Client: Which surface of the target does this minibinder cover?

Consultant: An exposed strand edge, with neighboring helices and loops, on a LUD domain-containing protein from Halobellus.

Client: The target sequence is: MKTDSVDDFASSLSEAGGEYTRTTAREFETALSAAVELPAVGAPLGLDSVSLGGTDVQLPPTPRLLLEAETGVTRVHGGVIEHGSFVIRSDETGTEPVSLYPPKHVGVLRASDLHDDFDATASWLDGEFQSGRDSAVVATGASATADMGKIVDGVHGPQTVHAIILTDR

The starting binder is: SRRLVLYINVDPKKVKIIRFRNKNGEFTIDIFAKEEVAEEIAEEIKEEYPDVEVEIVKDEKGEAVVRIRSKKAIILAIPKEPQ

Modelled complex:
């Protein structure tokens, strides 16, 4: 069932103009290196099994790094299978701006964090907001009109989106 | 129910970014779409859900944002294919 869900998500993501890599926690750093275009900035992934430490991805994100980076690397907290969407919780470590400012976003998600559709996603978000979280972004596919993430002028998202899917999580 | 479900009849590929916020007792959804699509979404919401506050704001690039506000949490349901 999880393998079928990953395939369905990947198909929907591709239809929305995104790229993907299926990998395991053991092979994560190889998959990350292949997906990232340097210079790269990241926010902590918040995962026990993989991290950005010791990689070419720079942390913590600063305004200068966000403006100069070719790739932003973040945790993606959920995937919407029906639409190929990323669910990204905002936090104090810079996850939201790192996911939206650079022209490429590499999102790291667990197969176990996939939701069938927006109804399931919204129910999960409602629980997150009741527990004290105060914002999230649902982003679908690459933006054809991305302007390098000009947040002051509006939110357009990255020009390129790549999901690294941890199939063993 | 402690939340509202809004069914929006729009092609999901035309809605790239949806931002959810829950702050100061108010739930806000910003839907980023081209002006034509944003007008259709806002009009549908005004007709079908009179208890929610909806407006369109624009950024400096002319891209429209449908802003929905409610004191109740909102779930968006967007079908994969518009009806």
């Amino acid at each position: 069932m999880k393998t079928d869900s990953v395939d369905d998500f990947a198909s929907s993501l591709s239809e929305a103009g995104g790229e993907y890599t299926r990998t395991t926690a053991r092979e994560f750093e190889t998959a990350l290196s292949a997906a990232v275009e340097l210079p790269a900035v990241g926010a902590p992934l918040g995962l026990d099994s993989v991290s950005l430490g010791g990689t070419d991805v720079q942390l913590p994100p600063t305004p200068r790094l966000l403006l100069e980076a070719e790739t932003g690397v973040t945790r993606v907290h959920g995937g919407v299978i029906e639409h190929g969407s990323f669910v990204i919780r905002s936090d104090e470590t810079g996850t939201e701006p790192v996911s939206l400012y650079p022209p490429k976003h590499v999102g790291v998600l667990r197969a176990s964090d996939l939701h069938d559709d927006f109804d399931a996603t919204a129910s999960w978000l409602d629980g997150e907001f009741q527990s004290g979280r105060d914002s999230a972004v649902v982003a679908t596919g690459a933006s054809a009109t991305a302007d390098m993430g000009k947040i002051v002028d509006g939110v357009h998202g990255p020009q390129t989106v790549h999901a690294i899917i941890l199939t063993d999580r | 129910s402690r939340r509202l479900v809004l069914y929006i009849n729009v092609d999901p590929k035309k809605v790239k970014i949806i931002r959810f916020r829950n702050k100061n007792g108010e739930f806000t959804i910003d839907i980023f779409a081209k002006e034509e699509v944003a007008e259709e979404i806002a009009e549908e919401i005004k007709e079908e859900y009179p208890d929610v506050e909806v407006e369109i704001v624009k950024d400096e690039k002319g891209e429209a944002v449908v802003r929905i506000r409610s004191k109740k949490a909102i779930i968006l349901a967007i079908p994969k294919e518009p009806q």

Consultant: All structures and outcomes here are computed predictions, not laboratory measurements.

Client: What does the binder edit I75L do?

Consultant: I75 rests against target helix residue A122. The mutant is predicted to improve binding and becomes the incumbent, the best design so far and the basis for further edits. Leucine reaches the target's D126 and F129, so its shape probably suits this helix better.

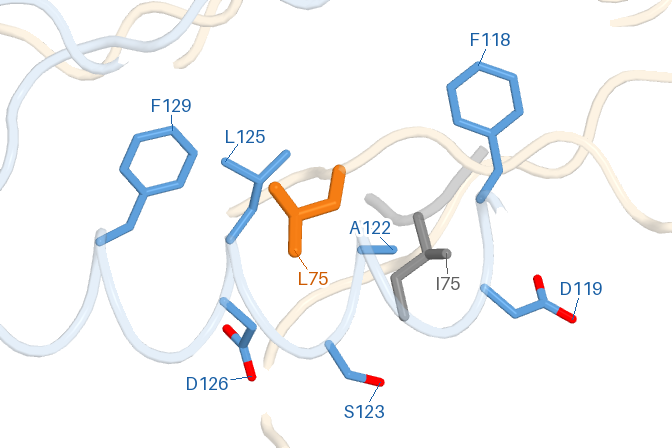
I75L near target A122, D126 and F129, with the old side chain gray, the new orange and target residues blue. Throughout, dashed lines are the polar contacts of just the one model drawn; the text goes by what most predictions agree on, which may be fewer bonds.

Client: And F27W/A77V?

Consultant: In the incumbent, F27 has no steady contact, and A77 grazes target F118 and D119. This mutant is far less likely to bind, by the model, and is dropped. It cannot be placed reliably, so contacts offer no explanation.

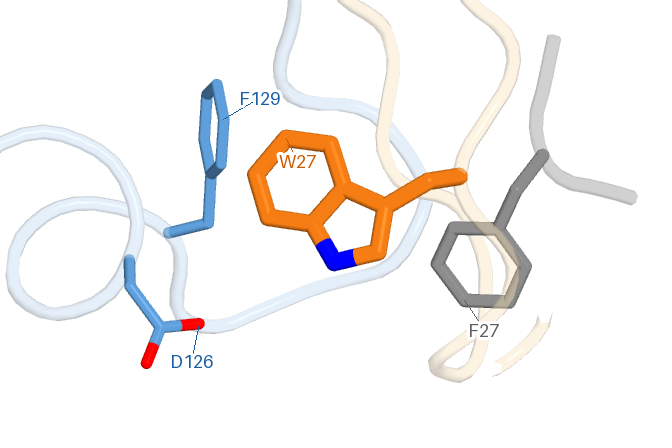
F27W beside target D126 and F129.

Client: What about R19E/F20W/F32I?

Consultant: R19 forms a salt bridge with target E96, F20 lies against target L125 and F129, and F32 covers target M148, V152 and V155. Predicted affinity is lower, so the incumbent stays. W20 keeps its partners, I32 meets M148 and K150, and E19 faces the negative E96. Repulsion is plausible, though no edit is isolated.

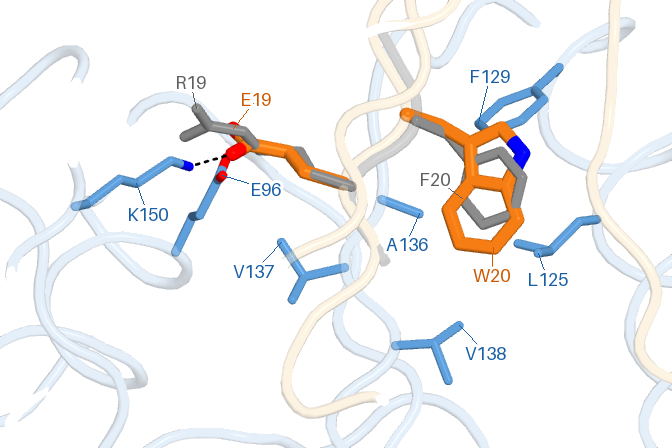
F20W and R19E near target E96, L125 and F129.

Client: How does Y7R/A64M/V65T fare?

Consultant: Y7 brushes target D119, A64 brushes target M148, and V65 contacts M148 and V152. The mutant is predicted to stabilize the complex and is kept. R7 makes a salt bridge with D119, while M64 and T65 have no steady contacts. The new charge pair may explain the gain.

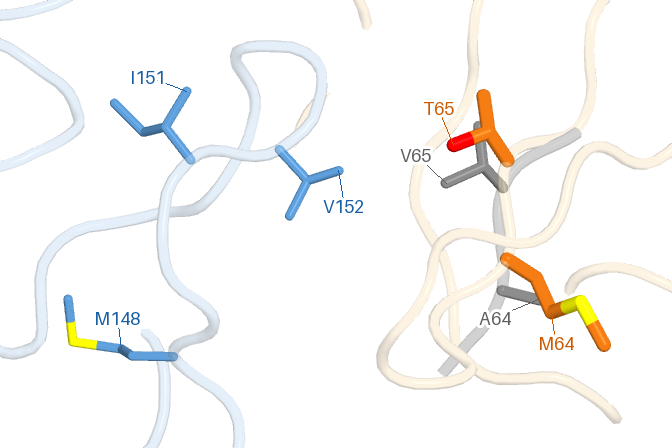
V65T and A64M near target M148, I151 and V152.

Client: What if L75I restores the isoleucine?

Consultant: L75 now sits on target A122 and D126. Reverting is predicted to impair binding greatly, so leucine stays. I75 retains only A122, and binder R7 loses its salt bridge. Isoleucine branches closer to the backbone, which probably fits this helix less well.

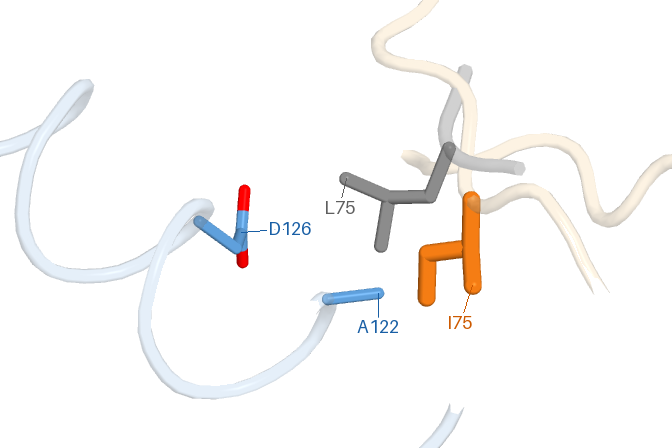
L75I beside target A122 and D126.

Client: And A77V/P79H?

Consultant: A77 skims target F118 and D119, and P79 skims target H83. Predicted affinity is higher, and both edits carry forward. V77 presses against F118 and D119, while H79 has no steady partner. Valine may fill space that alanine leaves open. Its presence here also suggests that F27W drove the earlier loss.

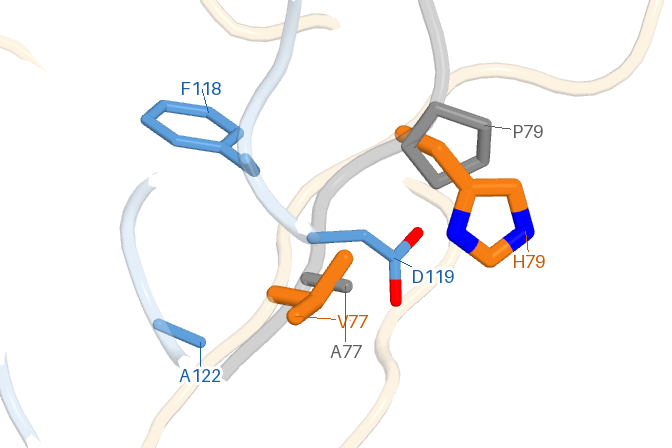
A77V and P79H with target F118, D119 and A122.

Client: What happens with K13F?

Consultant: K13, in a binder loop, touches target E15. The mutant is more likely to bind, by the model, and becomes the incumbent. F13 settles against target A16, H83 and T140, and binder F27 regains target F129. The ring probably buries this patch better than a flexible, charged lysine.

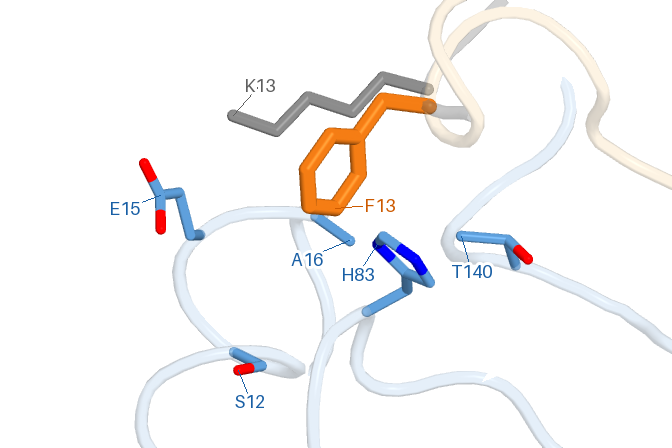
K13F among target E15, A16, H83 and T140.

Client: And N22K?

Consultant: N22 leans on target F129 and shares a backbone hydrogen bond with target D134. The edit is predicted to destabilize the complex greatly and is discarded. K22 keeps the bond but shifts onto D134, and binder F27 also leaves F129. Uncovering that ring may be the cost.

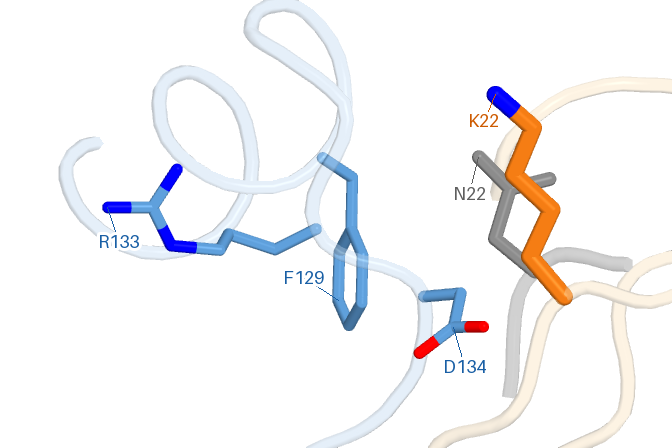
N22K near target F129, R133 and D134.

Client: What about R3K/E63D/L76Y?

Consultant: R3 pairs with target D126, E63 contacts target M148, and L76 grazes target F118 and A122. Predicted affinity is far lower, so the incumbent stands. K3 keeps the salt bridge, D63 moves to target G149 and H156, and Y76 hardly reaches A122. Binder F13 loses target H83 and T140, and binder I18 loses F118. That disturbed packing may matter, but no single edit can be blamed.

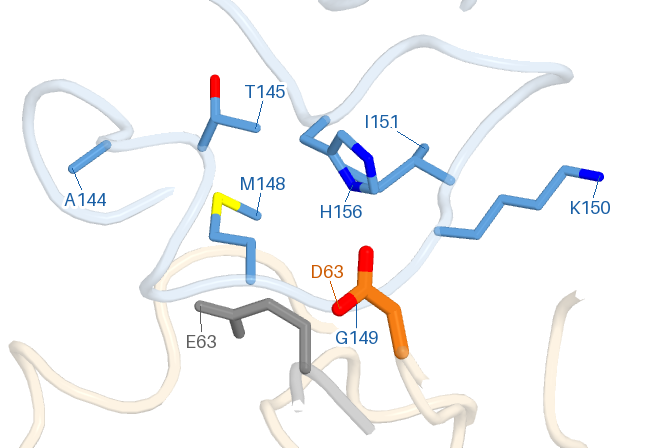
E63D near target M148, G149 and H156.

Client: What does A73M do?

Consultant: A73, in a loop, just reaches target D126. Predicted affinity is about unchanged, and alanine stays. M73 covers target D126 and F129, but binder N22 and F27 lose F129, so the changes may cancel.

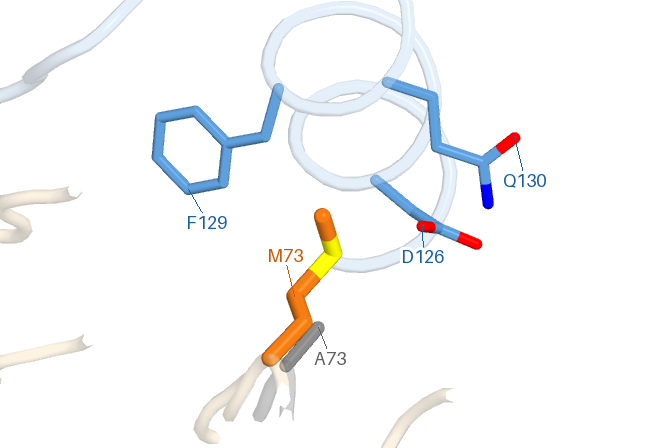
A73M beside target D126, F129 and Q130.

Client: And R7Q/R19E?

Consultant: R7 forms a salt bridge with target D119, and R19 with target E96 and D153. The mutant is predicted to impair binding severely and is dropped. No dependable arrangement emerges. Removing one positive charge and reversing another probably suits these acidic partners poorly.

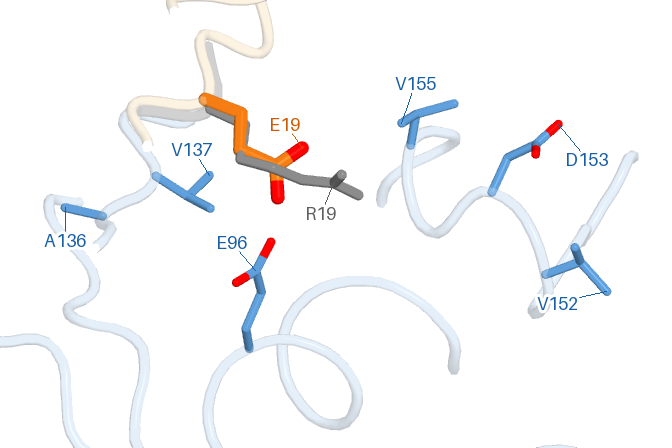
R19E near target E96, V137 and D153.

Client: How about R3K/E63N/M64A?

Consultant: R3 still pairs with target D126, E63 touches target M148, and M64 lacks a steady contact. This mutant is predicted to improve binding and takes over. K3 preserves the salt bridge, N63 hydrogen-bonds to the backbone of target D147, and A64 grazes target I151. Asparagine can donate a hydrogen bond that glutamate and aspartate cannot, which may help, though the edits are not separated.

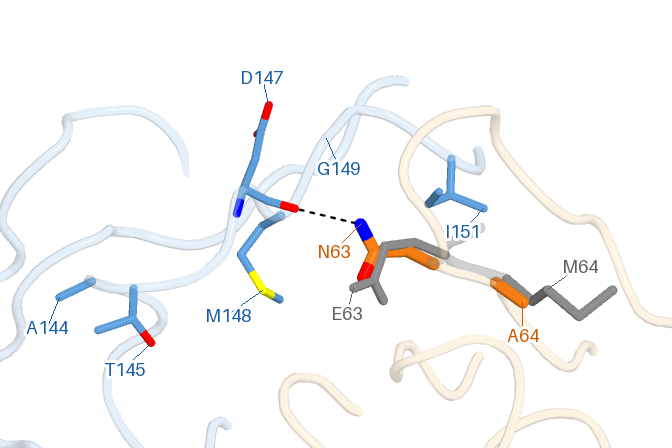
E63N and M64A near target D147, M148 and I151.

Client: What does N22K do on this incumbent?

Consultant: N22 again touches target F129 and bonds to the D134 backbone. Predicted binding is about the same, so asparagine remains. This time K22 keeps both contacts, supporting the idea that the earlier penalty comes from uncovering F129.

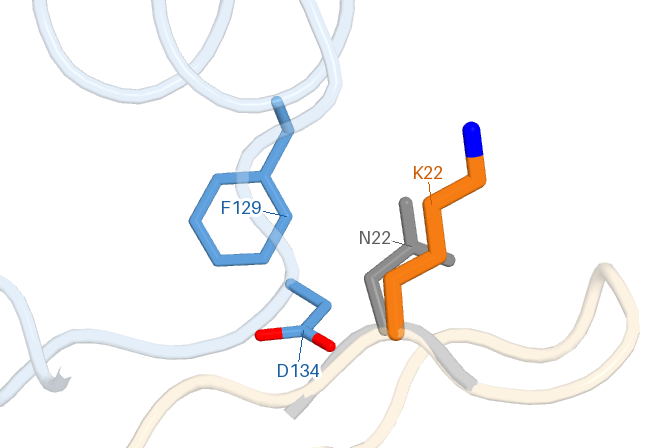
N22K beside target F129 and D134.

Client: And K16R/D30I?

Consultant: K16 bonds backbone to backbone with target T140 and touches target M148, while D30 sits near the like-charged target D153. The mutant is less likely to bind, by the model, and is set aside. R16 keeps the bond but loses M148, I30 only brushes D153, and binder F27 and L75 lose helix contacts. Lost packing may outweigh any relief from repulsion.

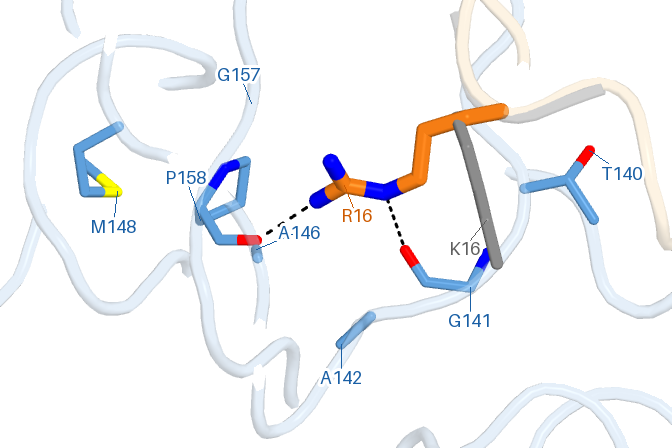
K16R near target T140, A142 and M148.

Client: What about K16P/T65A?

Consultant: K16 holds those same partners, and T65 rests on target I151 and V152. Predicted stability is essentially level, and the incumbent stays. P16 keeps the T140 bond, presumably through its carbonyl oxygen, since proline has no backbone NH. A65 only skims its neighbors. Binder F13 trades target H83 for T140, and the contacts do not clearly explain the tie.

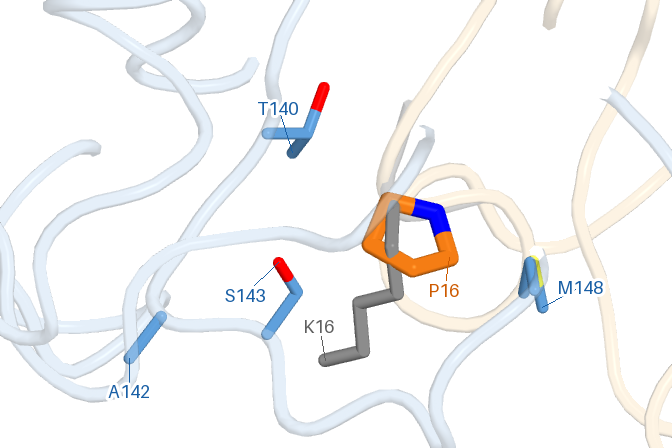
K16P near target T140, S143 and M148.

Client: Which design comes out best overall?

Consultant: The incumbent carrying R3K/Y7R/K13F/E63N/V65T/I75L/A77V/P79H. Its interface is confidently modelled, and its predicted affinity is far higher than the starting binder's.

Its sequence is: SRKLVLRINVDPFKVKIIRFRNKNGEFTIDIFAKEEVAEEIAEEIKEEYPDVEVEIVKDEKGNATVRIRSKKAILLVIHKEPQ

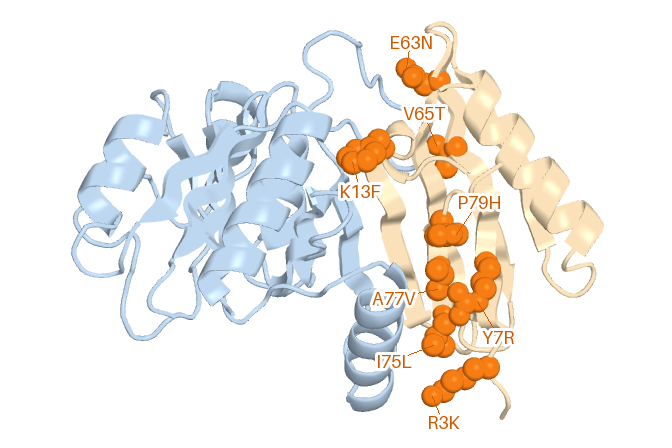
The final complex, with the target pale blue, the binder pale orange and side chains that differ from the start as orange spheres.

Client: So what does this target want from a binder?

Consultant: The predictions favor a strand whose positions 16, 18, 20 and 22 pair with the backbone of target T140, V138, A136 and D134. Around it they favor hydrophobic packing: binder I18 and I78 on target F118, F20 and F27 on target F129, and F32 on target M148. Single edits support leucine at 75 and phenylalanine at 13. Valine at 77 and asparagine at 63 look useful, but only combined edits support them.

They also favor positive side chains at binder positions 3, 7 and 19, facing target D126, D119 and the E96 and D153 pair. They count against isoleucine at 75 and, less certainly, glutamate at 19, tryptophan at 27 and edits that leave target F129 uncovered.